# Substitutions in a nanobody against a helix-turn-helix transcriptional regulator

Target, a helix-turn-helix transcriptional regulator from Pseudomonadota: MKAIQLKMARAAVGLGVRELAELAGVTANTITRIENGADAKQSTLDALQAVLERDVIFLSDGETTSGGPGVRLRDKFGQGTE

Starting nanobody, numbered sequentially along the chain: EVQLVESGGGLVEAGGSLRLSCVASGLTSGIKRMAWFRQVPGQEREFVSHITRLVSYTYYADSVKGRFTISRDNAKNAMYLQMNELKPDDTAVYYCAARTSGADWKIKTEEVDFWGQGTQVTVSS

Predicted complex (target, then binder):
């Protein structure tokens, strides 16, 4: 997971910053800093990824199309029809 | 238009157990978390527990911690509350609630987007 993907993934799963911090064993300030563009240790990114990849797939640059990194939900459970 | 339907309430002796269910229907794709509240007549709705739909995060009020367990089944659009070691003080109408926001929640009823009709739980001594 790249740092730029963090906010994408957190929004996709619907977690608050403090909730994700608790699950990943990091501080809420660490997440806020990374989402605001601060550098992150790879170990911190790995801890966050381990939580988020339960429901998110991280897409590398150009993995599915010619484009930058992104995220995709693993499943669409609970998606109602209109 | 989201509908929340609770079930599983009833009368139980102190020390007993009940399992509540809440099924969401309608435009459910925006729901990010679900919760249980309870209300005794003449009092405000009291927070019991909440759970996120993805990356399961659970949180409990201190008064129920260790006795109640919240869970979910996203394939059924359902949330459950397993209530063990029930006490007379747990007697209340239990409401299912849903939120469309993923932000950290300060446990305010004004931030709930959808409410169910409630199910009565009565614990006799």
């Amino acid at each position: 997971m790249k740092a730029i993907q963090l906010k994408m993934a957190r929004a996709a799963v619907g977690l608050g910053v403090r909730e994700l911090a608790e699950l990943a064993g990091v501080t809420a300030n660490t997440i806020t800093r990374i989402e605001n563009g601060a550098d992150a240790k790879q170990s911190t990114l790995d801890a966050l990824q381990a939580v988020l990849e339960r429901d998110v797939i991280f897409l590398s640059d150009g993995e599915t199309t010619s484009g930058g990194p992104g995220v995709r939900l693993r499943d669409k459970f609970g998606q109602g029809t209109e | 238009e989201v509908q929340l339907v609770e079930s599983g309430g009833g009368l139980v002796e102190a020390g007993g157990s009940l399992r509540l269910s809440c099924v969401a229907s309608g435009l459910t794709s925006g729901i990010k978390r679900m919760a249980w509240f309870r209300q005794v007549p003449g009092q405000e709705r009291e927070f019991v527990s909440h759970i996120t739909r993805l990356v399961s995060y659970t949180y409990y009020a201190d008064s129920v911690k260790g006795r109640f367990t919240i869970s979910r089944d996203n394939a059924k659009n359902a949330m459950y509350l397993q209530m063990n070691e029930l006490k007379p003080d747990d007697t209340a109408v239990y409401y299912c609630a849903a939120r469309t926001s993923g932000a950290d929640w300060k446990i305010k009823t004004e931030e709930v987007d959808f409410w169910g009709q409630g199910t009565q739980v009565t614990v006799s001594s």

All structures and binding effects were computed rather than measured, and may be mistaken.

## Step 1: L54->P + Y57->F + D104->I

Binder L54 lay against target V13 and D55, Y57 hydrogen-bonded to target E22, and D104 to the target backbone at V17, R18 and E19. With these substitutions, predicted binding went down sharply, and no reliable pose emerged. Phenylalanine and isoleucine cannot make those side-chain hydrogen bonds, and proline may have distorted CDR2.

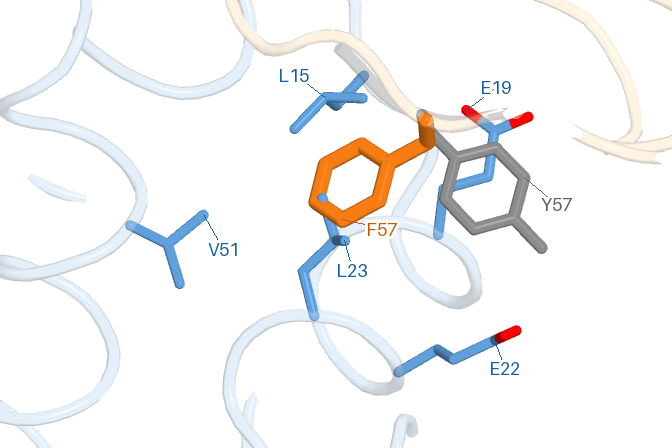
Y57->F overlaid on the earlier pose, with the old side chain gray, the new one orange, and target residues including E19, E22 and L23 blue. Each close-up shows one of several predicted models, with close polar atoms joined by dashes; the description keeps to bonds found in a majority of the models.

## Step 2: S29->T + D104->R

Binder S29 touched target Q79, while D104 sat at the start of the target helix bearing R18. If threonine and arginine were introduced, binding was expected to weaken greatly. The binder could not be placed confidently. Exposed backbone NH groups at a helix's start suit a carboxylate, so arginine was probably a poor match.

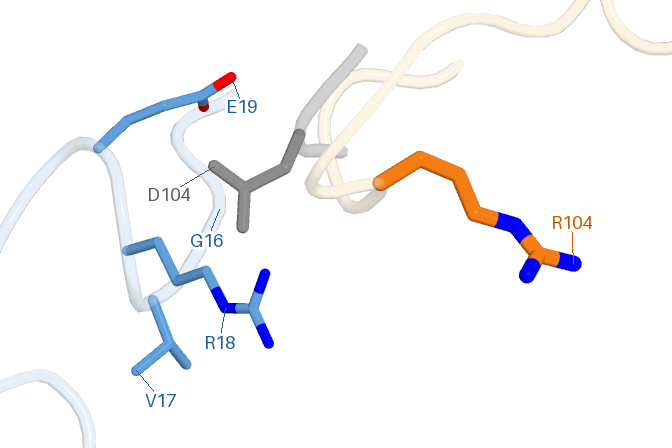
D104->R beside target G16, V17, R18 and E19.

## Step 3: L27->I + Y57->G

Binder L27 had no steady partner, whereas Y57 covered target E19, E22 and L23. The variant showed far poorer predicted binding. Its position was unresolved, plausibly because glycine left that helix face uncovered.

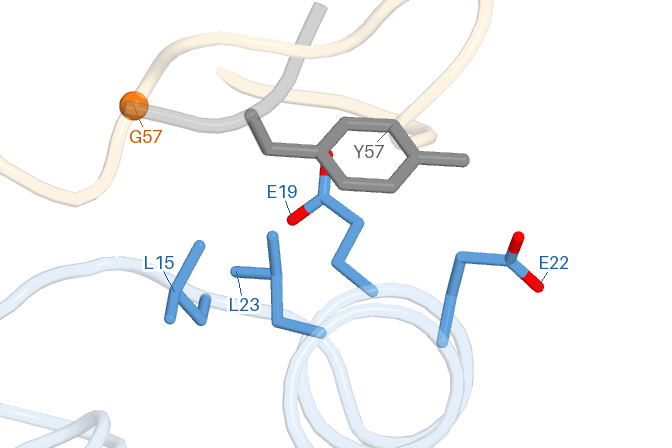
Y57->G beside target L15, E19, E22 and L23.

## Step 4: K32->Y + Y57->V

Binder K32 grazed target A11, A12 and G14, and Y57 reached target E22. Where both were replaced, modelled affinity fell steeply, with no dependable pose. Valine lacks tyrosine's reach and hydroxyl, though the new ring at 32 may also have interfered.

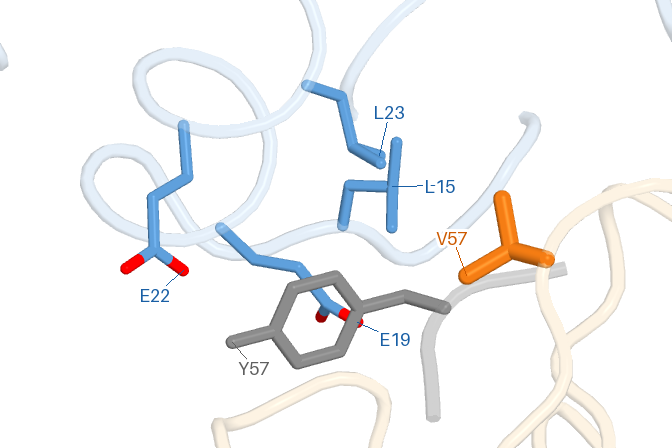
Y57->V near target E19, E22 and L23.

## Step 5: Y57->W + G102->R

Binder Y57 rested on the helix carrying target E22, and G102 shared a backbone hydrogen bond with target G16. Should this pair be adopted, the prediction was a much weaker hold. No convincing complex formed, perhaps because arginine crowded the close approach between backbones.

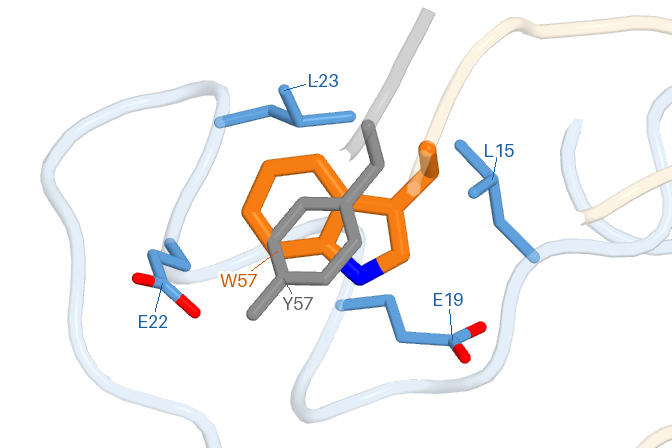
Y57->W near target E19, E22 and L23.

## Step 6: L27->Q + Y57->K + D104->L

Binder L27 made no lasting contact, while Y57 and D104 both hydrogen-bonded to one target helix. With these substitutions, computed binding dropped heavily, leaving the pose uncertain. Losing the ring and the carboxylate together probably loosened the grip on that helix.

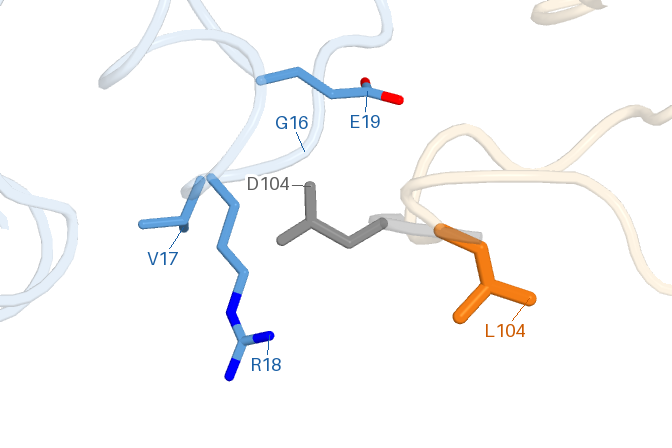
D104->L overlaid on the earlier pose, with target G16 through E19.

## Step 7: R33->K + Y57->Q

Binder R33 formed a salt bridge with target E19, which Y57 also leaned on. If lysine and glutamine were introduced, binding was predicted to weaken. No trustworthy pose resulted. Lysine kept the charge, but glutamine presumably could not replace the ring's packing.

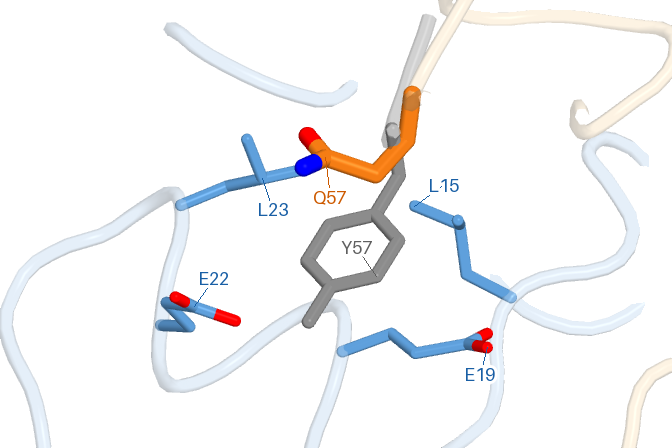
Y57->Q near target E19, E22 and L23.

## Step 8: T28->Y + L54->Y + S56->T

Binder T28 brushed target G78, L54 met target V13 and D55, and S56 skimmed target L23. The variant showed better predicted binding and replaced the starting design as the baseline.

Binder Y54 kept leucine's partners and added target L73, while neighbouring V55 gained target V51. Binder Y28 had no steady contact, and T56 still only skimmed L23. The larger ring at 54 plausibly covered more hydrophobic surface, although its contribution was not isolated.

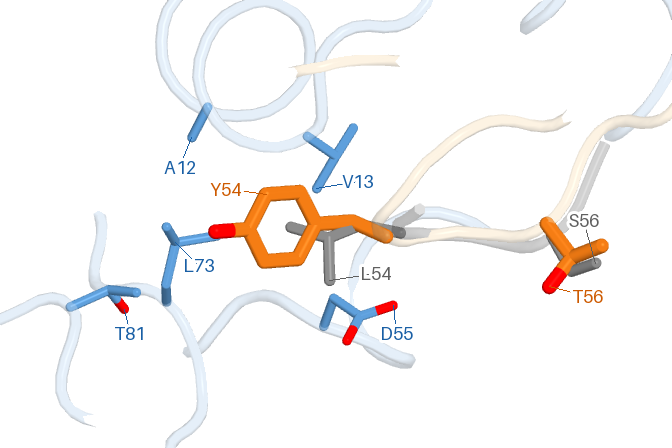
L54->Y + S56->T with target V13, D55 and L73.

## Step 9: R33->M + Y54->R

Binder R33 bonded to target E19 and the G14 backbone, and Y54 covered target V13, D55 and L73. Where both were replaced, predicted affinity fell far below the baseline. The placement was unreliable. A charged arginine probably suited the hydrophobic V13 and L73 poorly.

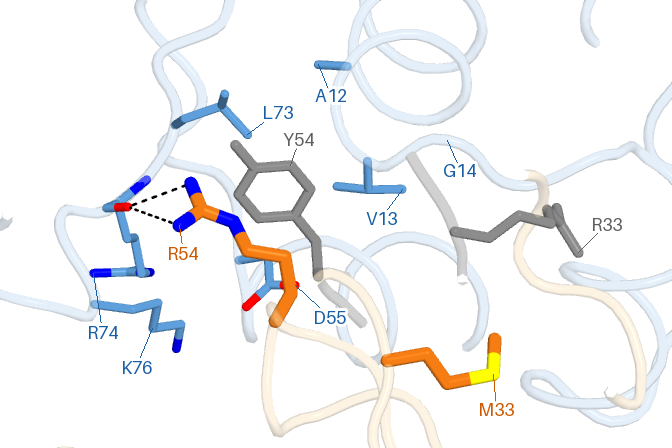
R33->M + Y54->R with target V13, G14, D55 and L73.

## Step 10: R33->H + T52->I + Y54->G

Binder R33 engaged target G14 and E19, T52 grazed target G14 and L15, and Y54 lay on the patch around target V13. Were these substitutions adopted, the target was expected to be held far more weakly. No clear pose emerged, and removing the side chain at 54 may have left a gap.

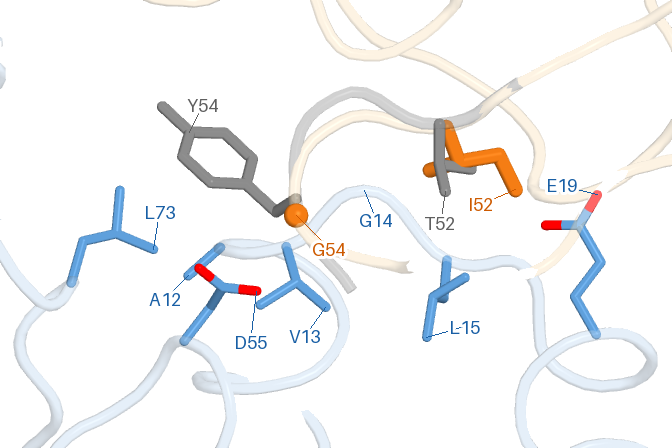
T52->I + Y54->G overlaid on the earlier pose, with target V13, L15, D55 and L73.

## Step 11: S29->Q + V55->I + Y57->W

Binder S29 now lacked a steady partner, V55 nestled among target V13, L15, V51 and D55, and Y57 bonded to target E22. With these substitutions, predicted binding went down.

Binder Q29 stayed uninvolved, I55 added target L52, and W57 hydrogen-bonded to target E19 instead of E22. Binder W105 gained target R18, but D104 lost its bond to target V17. The bulkier side chains may have nudged CDR3 out of position despite the extra packing.

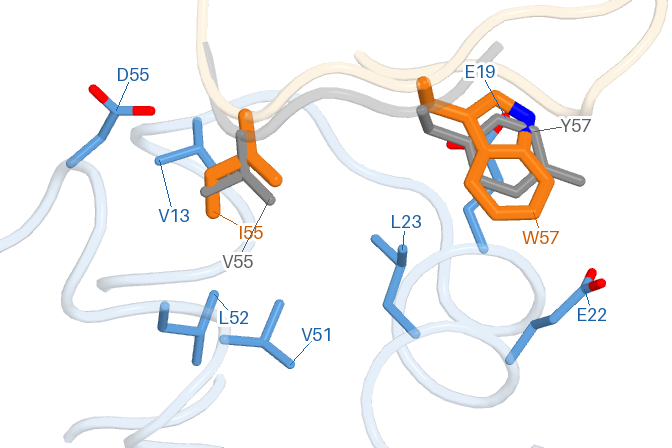
V55->I + Y57->W with target V13, E19, E22, V51 and L52.

## Step 12: L27->A + G102->S + D104->S

Binder L27 brushed target Q79, while G102 and D104 bonded to the target backbone at G16 and V17, respectively. If all three were changed, modelled binding weakened. Binder A27 had no steady contact, S102 lay against target G14, and S104 only grazed target E19. The lost hydrogen bonds were the likely cost.

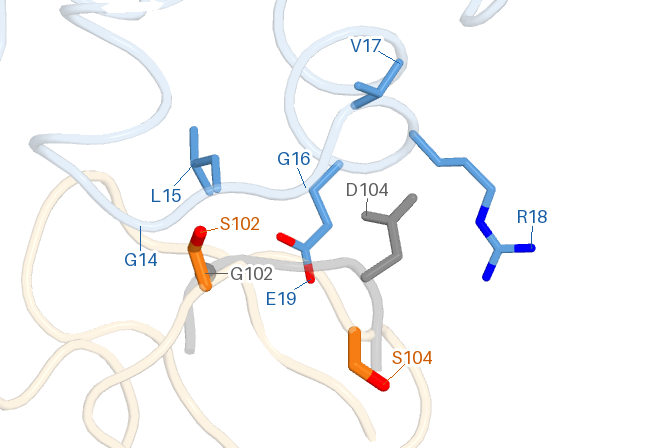
G102->S + D104->S with target G14 through E19.

## Step 13: T52->S + G102->R

Binder T52 lightly touched target G14 and L15, and G102 paired with the target G16 backbone. The variant showed much poorer computed binding and no settled pose. As in step 5, arginine may have been too large there, though it was never tested alone.

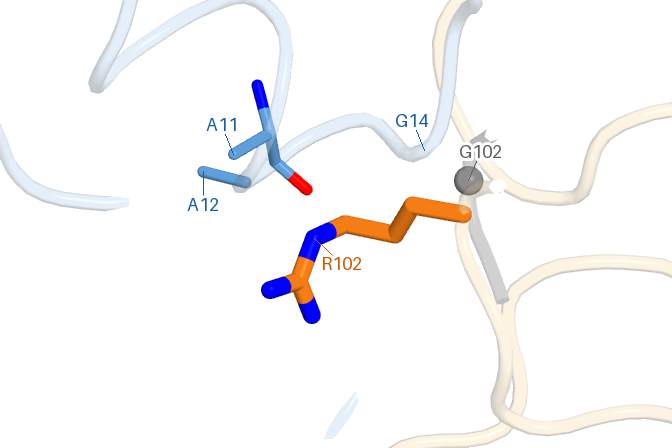
G102->R with target A11, A12 and G14.

## Step 14: R33->V + Y54->F + Y57->N

Binder R33 bonded to target G14 and E19, Y54 covered target V13, D55 and L73, and Y57 bonded to target E22. Where these substitutions were made, predicted affinity dropped steeply, with no credible pose. Phenylalanine preserved a ring, making asparagine at 57 the likelier problem of the two tyrosine replacements.

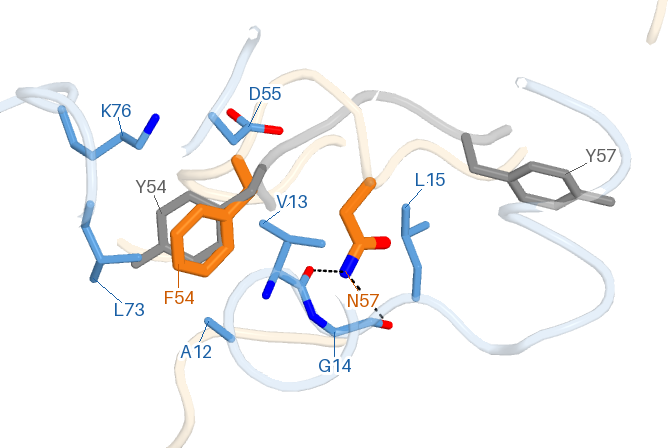
Y54->F + Y57->N with target V13, L15, D55 and L73.

## Step 15: R33->Y + T56->L

Binder R33 held target E19 and the G14 backbone, while T56 skimmed target L23. Should this pair be adopted, the prediction was a much tighter hold. The variant became the baseline.

Binder Y33 had no steady contact, and L56 still only skimmed L23, but the pose shifted. Binder H50 now hydrogen-bonded to target E19, K32 moved its hydrogen bond from the target A12 backbone to A11, and V55 gained target R54. Binder G102 lost its bond to target G16. The new side chains' own contacts did not explain the gain, which may have come from reseating the binder.

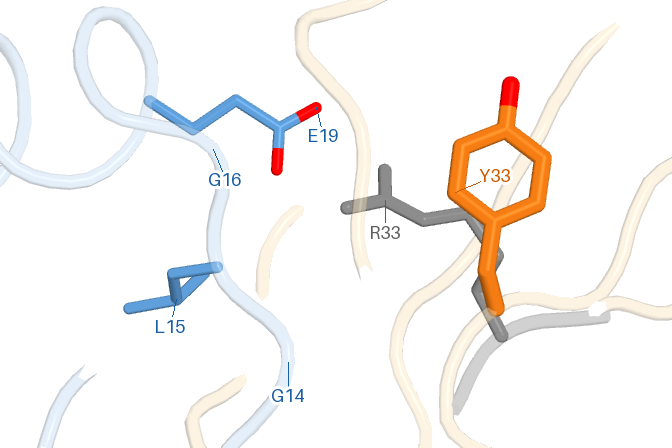
R33->Y with target G14, L15, G16 and E19.

## Step 16: T52->D + L56->R + D104->W

Binder T52 grazed target G14, L15 and E19, L56 brushed target L23, and D104 bonded to the target backbone from V17 to E19. With these substitutions, expected binding went down sharply, and the pose was undetermined. Tryptophan could not cap the helix as aspartate had, and binder D52 may have repelled target E19.

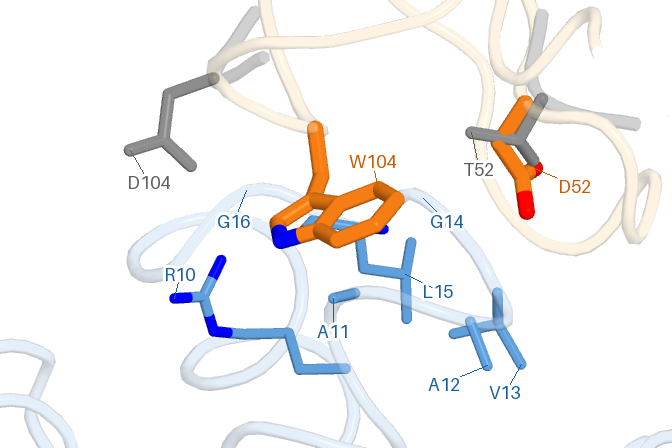
T52->D + D104->W overlaid on the earlier pose, with target R10 through G16.

## Step 17: K32->Y + Y54->L + W105->Y

Binder K32 bonded to the target A11 backbone, Y54 covered target V13, D55, L73 and F77, and W105 lay on target R18 and E19. If these substitutions were introduced, binding was predicted to weaken greatly. No reliable complex emerged. Smaller side chains at 54 and 105 probably gave up packing, and tyrosine may have fitted poorly at 32.

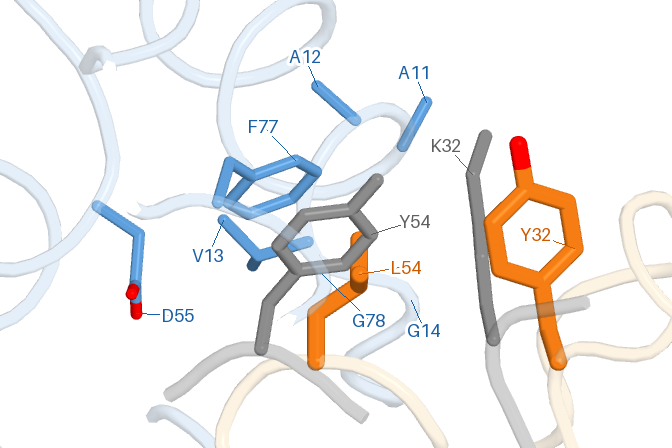
K32->Y + Y54->L with target A11, V13, D55 and F77.

## The final design

The best design came from step 15. It carried T28->Y + R33->Y + L54->Y + S56->L relative to the start and was predicted to bind far better, with moderate confidence in its interface.

Final sequence: EVQLVESGGGLVEAGGSLRLSCVASGLYSGIKYMAWFRQVPGQEREFVSHITRYVLYTYYADSVKGRFTISRDNAKNAMYLQMNELKPDDTAVYYCAARTSGADWKIKTEEVDFWGQGTQVTVSS

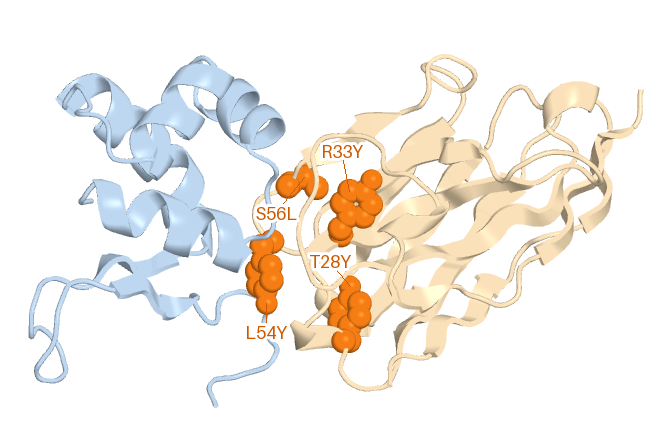
The final complex, with the target pale blue, the binder pale orange, and side chains differing from the start as orange spheres.

## What the target wants from a binder

The predictions favored tyrosine at binder 54 and valine at 55 over the largely hydrophobic patch around target V13, L15 and L73. On the target helix beginning at V17, they favored binder Y57 for packing and a hydrogen bond to E22, D104 as a cap for the exposed backbone, and W105 against R18 and E19. Binder K32, H50 and A103 added hydrogen bonds to target A11, E19 and G16, respectively, and framework N74 touched target F77.

The salt bridge from binder R33 was dispensable when Y33 and L56 arrived together. Changes to avoid included replacing binder Y57 or D104, putting a small or charged residue at 54, and adding bulk at 32 or 102. Every step combined substitutions, so these preferences for individual positions remained inferences.